User: What surface does this nanobody cover on its target, a metal-binding protein from Enterobacteriaceae?

Target sequence: MKTGPLNESELEWLDDILTKYNTDHAILDVAELDGLLTAVLSSPQEIEPEQWLVAVWGGADYVPRWASEKEMTRFMNLAFSTYGRYRRASERIPGAV

Starting nanobody: EVQLAESGGGLVEPGGSLRLSCAASGRTSSILIMGWGRQAPGKQRELVATIMPGGISNYVDSVKGRFTISRDNAKNTVYLQMNSLKPEDTAVYYCNALSEKNPYYVESSWGQGTQVTVSS

In silico complex, binder last:
């Protein structure tokens, strides 16, 4: 069960995936993913997961053709682990943007 | 705790069509992505198509243009329309749901599978 911050191996794998499916429209690395998720959680409007997942890739046309279910599942797991950690921190400061 | 029930498999001639259905039950509100995988004899299971709640879909290259995934959110049901079927499409097709178990963990669930056979 994934709890807590991503470890070095998980971050490296996530960077590798972002490189593997990279386009001129996609985020470049984990640092940009963190920035994106921070912005999503700071938004006064609720951003649905589909919206920020599409934004990772730069639009619906750039969502990866995943090579395997395992690859897709691991990416989703690591991205949602990061999102959930930030969401929990946001809930400790009610009304924060 | 998401349960998936596939139907619609069968025997069809090359060039024919089949429509698969997958009904989800249980904690369906936690579902993030639904999709289809397939496993041919002696091969590993491979992803075929995925669809998000808003209808954004993706396909592996081998089925693009021939297969269409669609979703009825009210029924928690996903469909795979398979056209221009080829012998290499012969496989057990499995429904897949990727769901949020908690804010930190995403869980993958698979159905029992439905056989698709493309043969003259």
């Amino acid at each position: 069960m994934k709890t807590g911050p991503l470890n070095e191996s998980e971050l490296e794998w996530l960077d590798d995936i972002l490189t593997k499916y990279n386009t001129d429209h996609a985020i470049l690395d984990v640092a940009e993913l963190d920035g994106l998720l921070t912005a999503v959680l700071s938004s006064p409007q609720e951003i649905e997961p589909e919206q920020w997942l599409v934004a990772v890739w730069g639009g619906a046309d750039y969502v990866p053709r995943w090579a395997s279910e395992k690859e897709m599942t691991r990416f989703m797991n690591l991205a949602f682990s990061t999102y959930g950690r930030y969401r929990r921190a946001s809930e400790r400061i009610p009304g924060a943007v | 705790e998401v349960q998936l029930a596939e139907s619609g498999g069968g025997l069809v001639e090359p060039g024919g069509s089949l429509r698969l259905s997958c009904a989800a039950s249980g904690r369906t509100s936690s579902i993030l992505i639904m999709g289809w995988g397939r496993q041919a004899p002696g091969k590993q299971r491979e992803l075929v198509a995925t669809i998000m709640p808003g209808g954004i879909s993706n396909y592996v290259d081998s089925v693009k243009g021939r297969f269409t995934i669609s979703r009825d959110n009210a029924k928690n049901t996903v469909y795979l329309q398979m056209n221009s079927l080829k012998p290499e499409d012969t496989a057990v097709y499995y429904c897949n749901a990727l769901s949020e178990k908690n804010p930190y963990y995403v869980e993958s669930s698979w159905g029992q599978g439905t056989q698709v056979t493309v043969s003259s």

Reply: It covers a mostly helical face. Numbering each chain sequentially, CDR3 lies along the target helix running from Glu69 to Arg88, where CDR1 also meets Met76 and Phe80. CDR2 reaches the target's Glu50 and its loop around Val63 and Arg65. All structures and outcomes here are computed, so a better variant means a better predicted interface, with no affinity measured.

User: Is the effect of binder Asn58 to Trp, Tyr59 to Trp and Ser108 to Gln on affinity positive, negative or null?

Reply: Null, as predicted. In CDR2, Trp58 trades hydrogen bonds to the target's Val63 and Pro64 backbone for packing against Val63, Trp66, Met72 and Met76, while position 59 stays peripheral. In CDR3, Gln108 keeps a hydrogen bond to target Glu69 and adds Thr73. Gains and losses may cancel, and the starting design remains the current lead.

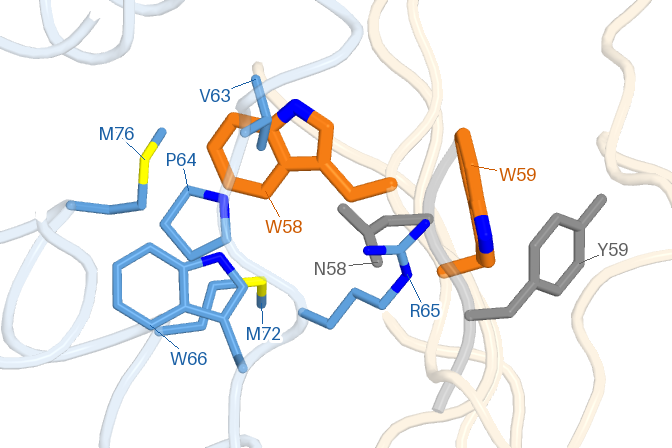
Asn58 to Trp and Tyr59 to Trp near target Val63, Trp66, Met72 and Met76, with old side chains gray, new ones orange and target residues blue. Only one of the repeated predictions is pictured each time, with dashes for its possible hydrogen bonds; the discussion ignores those that don't recur across predictions.

User: If we introduce Tyr59 to Asn, should we expect the binder to improve?

Reply: Yes, improvement is expected, and this becomes the current lead. Either side chain only grazes target Arg65. Elsewhere, binder Leu98 gains target Met72 while Lys64 and Tyr105 lose some packing, but these shifts do not clearly explain the gain.

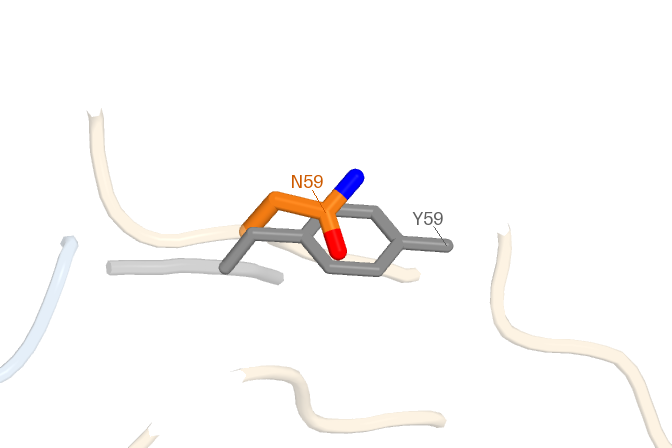
Tyr59 to Asn, with no target residue close enough to draw.

User: Predict the outcome of Gly54 to Ser on complex formation.

Reply: Complex formation is predicted to be favoured. This CDR2 position already hydrogen-bonds to target Glu50 through its backbone, and serine adds a side-chain bond. A small hydroxyl donor suits a carboxylate, which probably explains the gain. Ser54 joins the current lead.

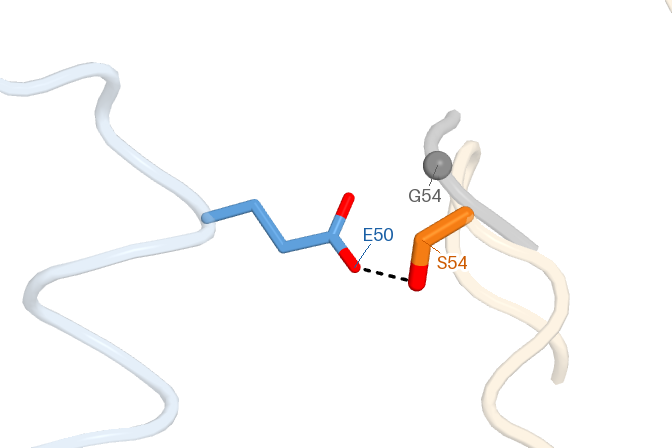
Gly54 to Ser beside target Glu50.

User: What effect does Leu98 to Ile have on affinity?

Reply: Essentially none is predicted. Both isomers pack from CDR3 against the target's Met72, Thr73 and Met76, so this largely hydrophobic patch seems to accept either branching pattern. The current lead keeps leucine.

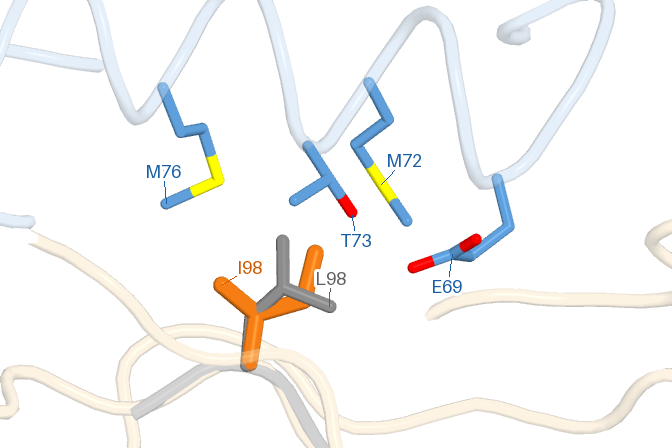
Leu98 to Ile among target Glu69, Met72, Thr73 and Met76.

User: Should we expect improvement from Asn96 to Asp, Leu98 to Phe and Tyr105 to Thr, all in CDR3?

Reply: No, expect a decline. Asp96 puts a negative charge near target Glu69, which asparagine only brushed, and Phe98 loses target Met76. Thr105 still meets target Met1. Repulsion and poorer packing are both plausible causes, and the variant is dropped.

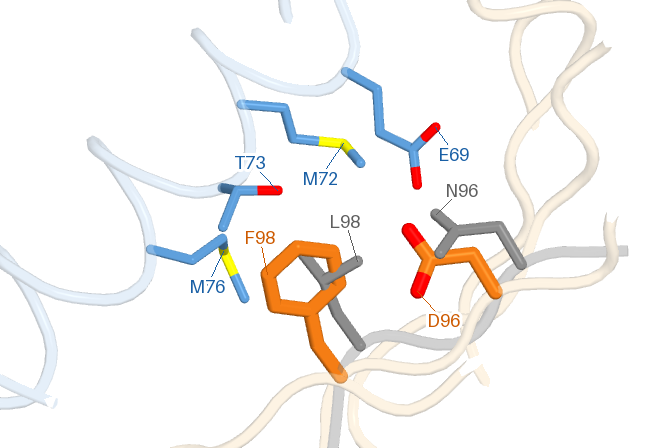
Leu98 to Phe and Asn96 to Asp near target Glu69, Met72, Thr73 and Met76.

User: How do Pro53 to Arg, Leu98 to Ile and Tyr104 to Asp affect complex formation?

Reply: They are predicted to favour it, and all three enter the current lead. In CDR3, Tyr104 packed against the target's Gly84 and Arg88 and hydrogen-bonded to the latter. Aspartate instead forms a salt bridge with Arg88 and a backbone-to-backbone bond with Ser81. In CDR2, Arg53 gains a bond to target Glu50 through its backbone NH, which proline lacks. Ile98 holds both methionines and was neutral alone, so the new polar contacts are the likelier contributors.

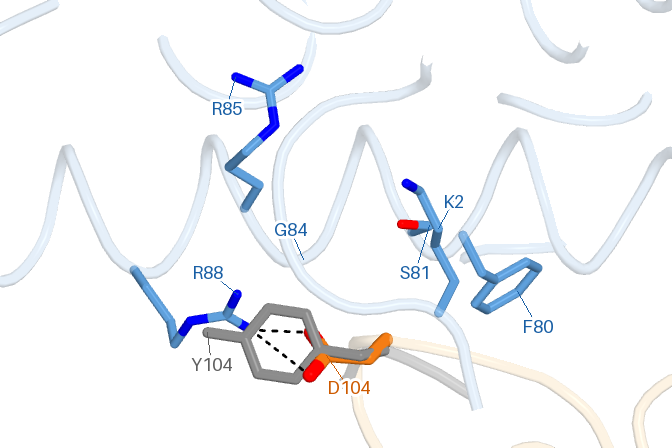
Tyr104 to Asp near target Ser81, Gly84, Arg85 and Arg88.

User: Is the effect of Ile98 to Arg on affinity positive, negative or null?

Reply: Strongly negative, by prediction. Arginine gains a salt bridge to target Glu69 and a hydrogen bond to Thr73, but gives up Met76. Binder Leu32 also loses that methionine, and Val106 loses target Asn77. The polar gains apparently cannot repay the disturbed hydrophobic packing, so Ile98 stays.

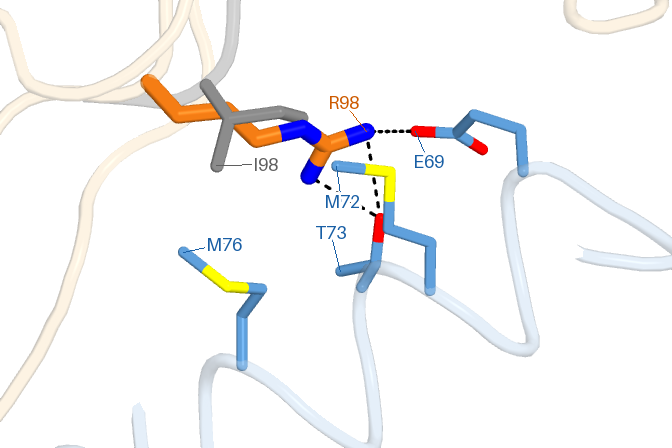
Ile98 to Arg among target Glu69, Met72, Thr73 and Met76.

User: If we introduce Asn58 to Gly, should the binder improve?

Reply: No, a decline is expected. Asparagine bonds to the backbone of the target's Val63 and Pro64 and rests against Arg65, whereas glycine makes no lasting contact. The earlier tryptophan offered packing in exchange, but glycine seems to leave this loop unsupported. Asn58 is retained.

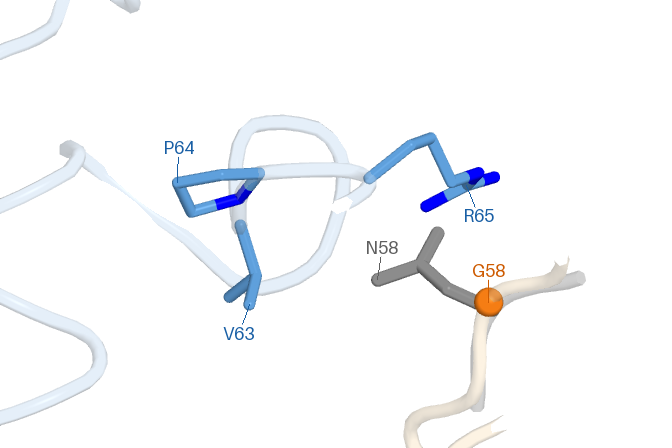
Asn58 to Gly beside target Val63, Pro64 and Arg65.

User: Predict the outcome of Ile33 to Glu, Pro103 to Ala and Ser108 to Asp on complex formation.

Reply: It is predicted to be strongly disfavoured. In CDR1, Glu33 gives up isoleucine's packing on target Met76 and brings charge toward a nonpolar patch. In CDR3, Ala103 loses proline's backbone bond with target Gly84, and Asp108 exchanges the hydrogen bond to target Glu69 for contact with Thr73. Any of these could hurt, and none is kept.

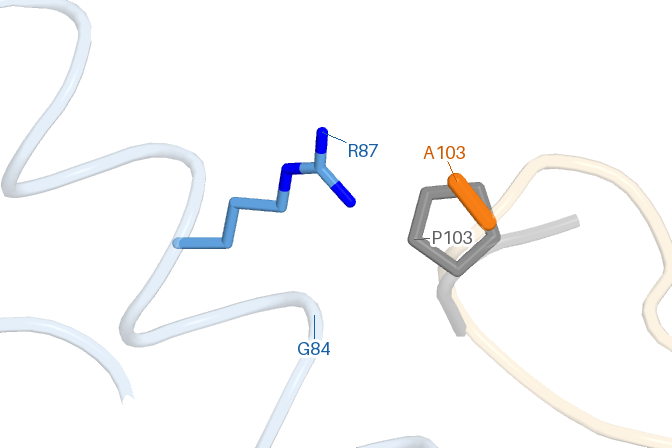
Pro103 to Ala near target Gly84 and Arg87.

User: What does Val106 to Phe do to affinity?

Reply: The predicted effect is strongly negative. This CDR3 valine sits against the target's Met76, Asn77 and Phe80. The ring keeps the backbone bond to Asn77 and reaches Pro49, but loses packing on Asn77, while binder Leu32 and Glu100 both lose target Phe80. It probably crowds its neighbours, and valine stays.

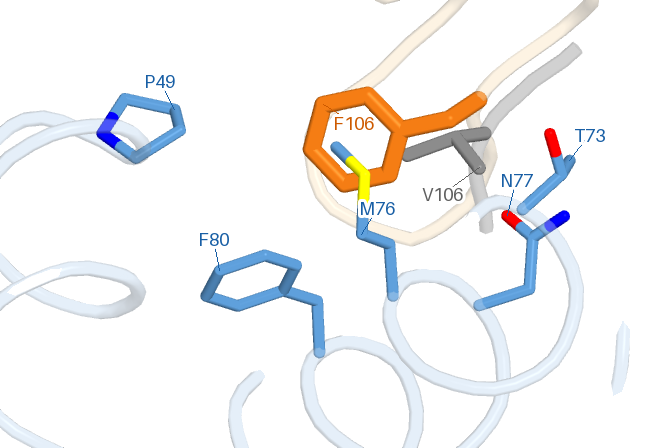
Val106 to Phe among target Pro49, Met76, Asn77 and Phe80.

User: Would Ser54 to Thr, Asn102 to His and Asp104 to Asn improve the binder?

Reply: No, expect a decline. Thr54 touches target Glu50 without serine's hydrogen bonds, and binder Arg53 swaps its backbone bond to that glutamate for a salt bridge. Neutral Asn104 keeps the bond to target Ser81 but loses the Arg88 salt bridge. His102 loses a faint contact with target Met1. The lost polar bonds are plausible causes, and the current lead stands.

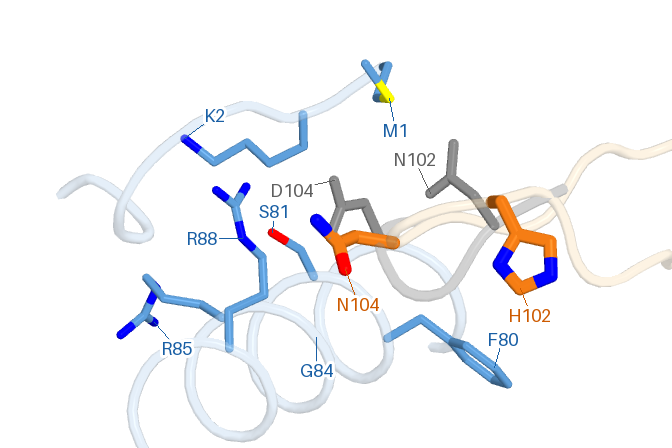
Asp104 to Asn and Asn102 to His near target Met1, Ser81, Gly84 and Arg88.

User: How does Asn102 to Thr alone affect complex formation?

Reply: It is predicted to leave it about the same. This CDR3 asparagine only skims target Met1, and threonine has no persistent partner, so there seems little to lose. The substitution is not adopted.

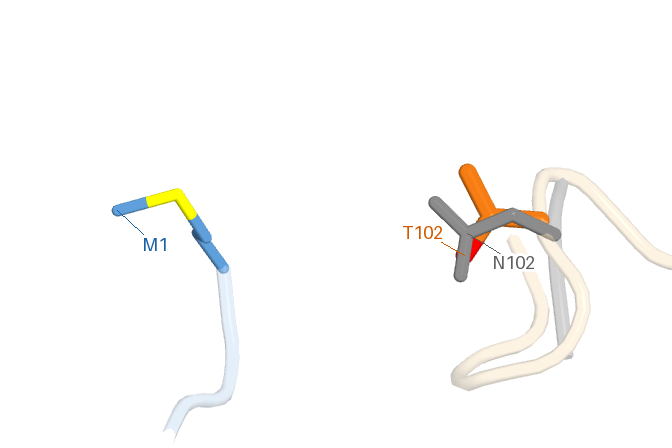
Asn102 to Thr near target Met1.

User: Are Ile98 to Tyr, Val106 to Leu and Ser108 to Asp together positive, negative or null for affinity?

Reply: Strongly negative in the prediction. Tyr98 hydrogen-bonds to target Thr73 but leaves Met76, as phenylalanine and arginine did. Leu106 loses its packing and backbone bond with target Asn77. Asp108 replaces a hydrogen bond to target Glu69 with a like charge nearby. The blame cannot be apportioned, and all are discarded.

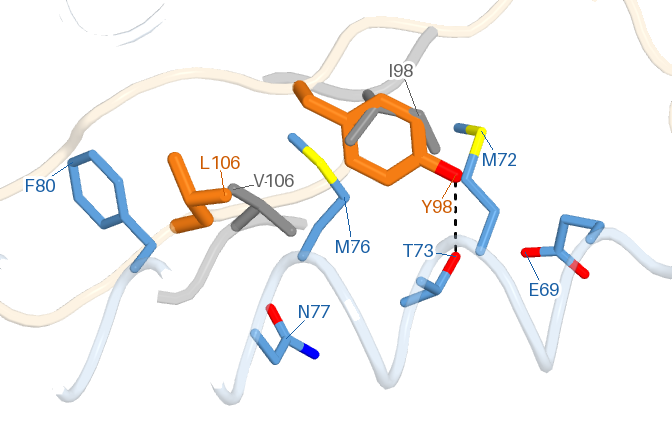
Val106 to Leu and Ile98 to Tyr along target Met72, Thr73, Met76, Asn77 and Phe80.

User: Should we expect Tyr105 to Val to improve the binder?

Reply: No, expect no meaningful change. Valine packs against target Met1 as tyrosine does, suggesting that this contact needs no aromatic ring. The current lead keeps Tyr105.

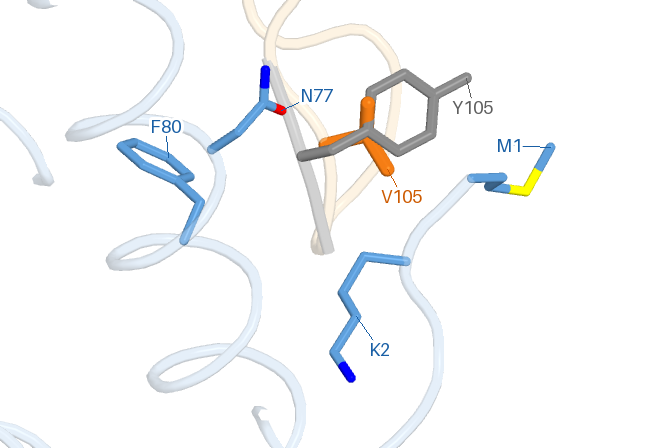
Tyr105 to Val near target Met1, Lys2, Asn77 and Phe80.

User: Predict the outcome of Glu100 to Asp on complex formation.

Reply: It is predicted to be essentially unaffected. The shorter acid preserves both the charge and this CDR3 position's contact with target Phe80. Glu100 remains.

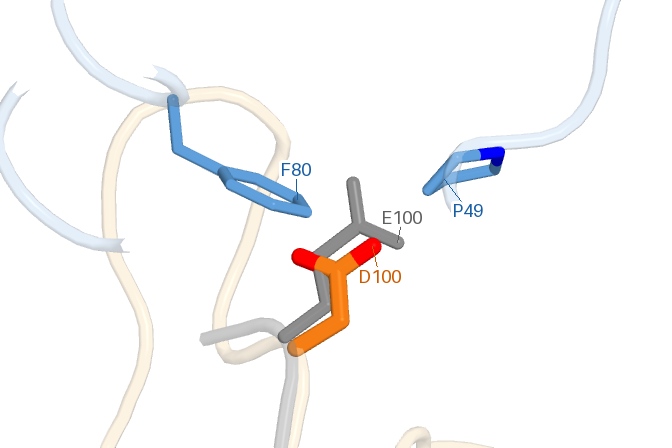
Glu100 to Asp near target Pro49 and Phe80.

User: What is the effect of Arg53 to Lys on affinity?

Reply: The prediction is null. Both residues are positive and both bond to target Glu50 through the backbone, so arginine's guanidinium group appears dispensable. The current lead is unchanged.

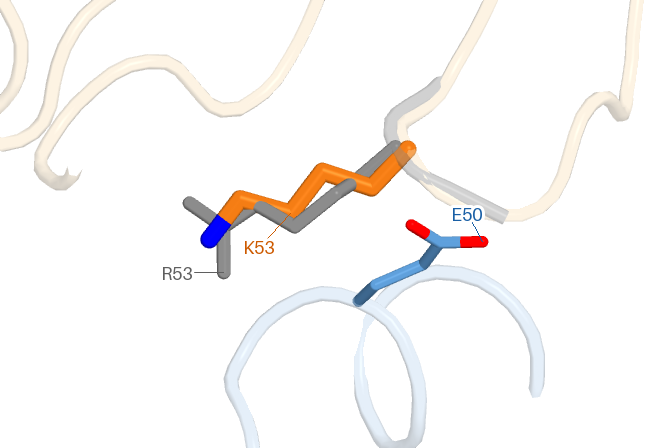
Arg53 to Lys beside target Glu50.

User: If we introduce Leu32 to Phe, should we expect improvement?

Reply: No, expect a large decline. This CDR1 leucine nestles against the target's Pro49, Met76 and Phe80. Phenylalanine keeps Phe80 and reaches target Leu53 but loses the other two, and binder Ile98 also loses Met76. The ring is probably too bulky here, so leucine stays.

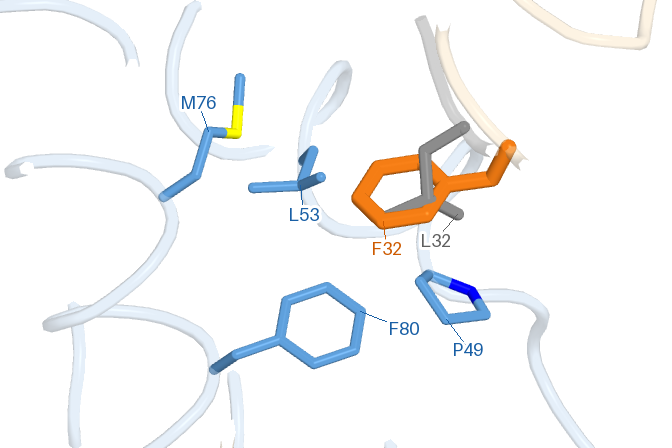
Leu32 to Phe among target Pro49, Leu53, Met76 and Phe80.

User: How does returning Ser54 to Gly affect complex formation?

Reply: It is predicted to be disfavoured. The hydroxyl's bond to target Glu50 disappears, along with binder Arg53's backbone bond there and Asn58's bond to target Pro64. This mirrors the earlier gain and suggests that serine helps seat CDR2. Ser54 is kept.

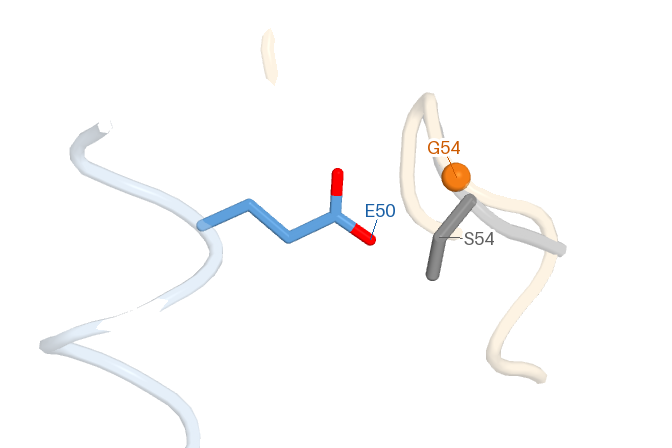
Ser54 to Gly beside target Glu50.

User: Is the effect of Ser30 to Gly, Asn59 to Tyr and Ser99 to Ala on affinity positive, negative or null?

Reply: Positive, as predicted, and this variant becomes the current lead. Positions 30 in CDR1 and 99 in CDR3 have no stable target contact before or after, and position 59 still only grazes target Arg65. The contacts do not explain the gain. Although Tyr59 to Asn helped earlier, this grouped reversal cannot show which residue is preferable now.

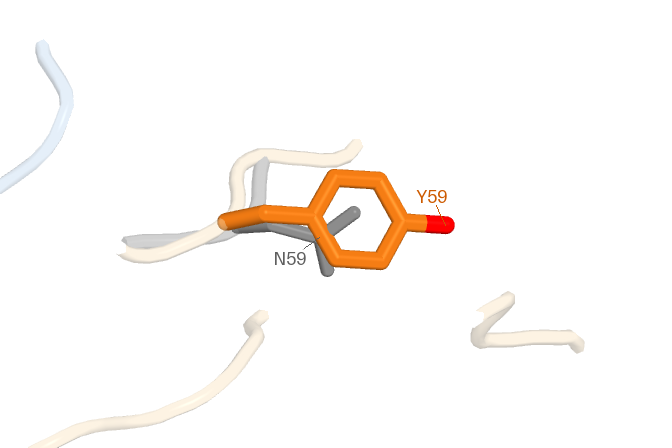
Asn59 to Tyr, with no target residue near enough to draw.

User: Which design is best overall?

Reply: That last variant, whose interface is confidently modelled and predicted to be far better than the starting one. It differs from the start by carrying Gly30, Arg53, Ser54, Ile98, Ala99 and Asp104.

Final nanobody: EVQLAESGGGLVEPGGSLRLSCAASGRTSGILIMGWGRQAPGKQRELVATIMRSGISNYVDSVKGRFTISRDNAKNTVYLQMNSLKPEDTAVYYCNAIAEKNPDYVESSWGQGTQVTVSS

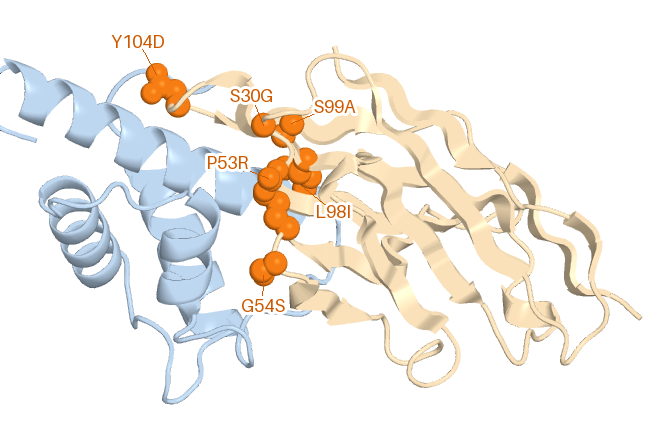
The final complex, with the target pale blue, the binder pale orange and side chains that differ from the start as orange spheres.

User: What does this target want from a binder?

Reply: The predictions favour modest aliphatic side chains over the target's Met72, Met76 and Phe80: leucine at binder position 32, isoleucine or leucine at 98 and valine at 106, with Ile33 alongside. Around that centre, they favour Ser54 donating hydrogen bonds to target Glu50, and Asn58 holding the backbone of target Val63 and Pro64. Arginine or lysine at 53 and Asp104 facing target Arg88 also fit, though their benefit appears only in a combined variant. Binder positions 100, 102 and 105 tolerate the single substitutions tried.

The predictions argue against phenylalanine at 32 or 106, arginine at 98 and glycine at 54 or 58. On the weaker evidence of grouped substitutions, they also discourage aromatic rings at 98, a charge at 33, and acids at 96 or 108 near target Glu69. Above all, they favour preserving the packing around target Met76, even when a larger or charged side chain offers new contacts.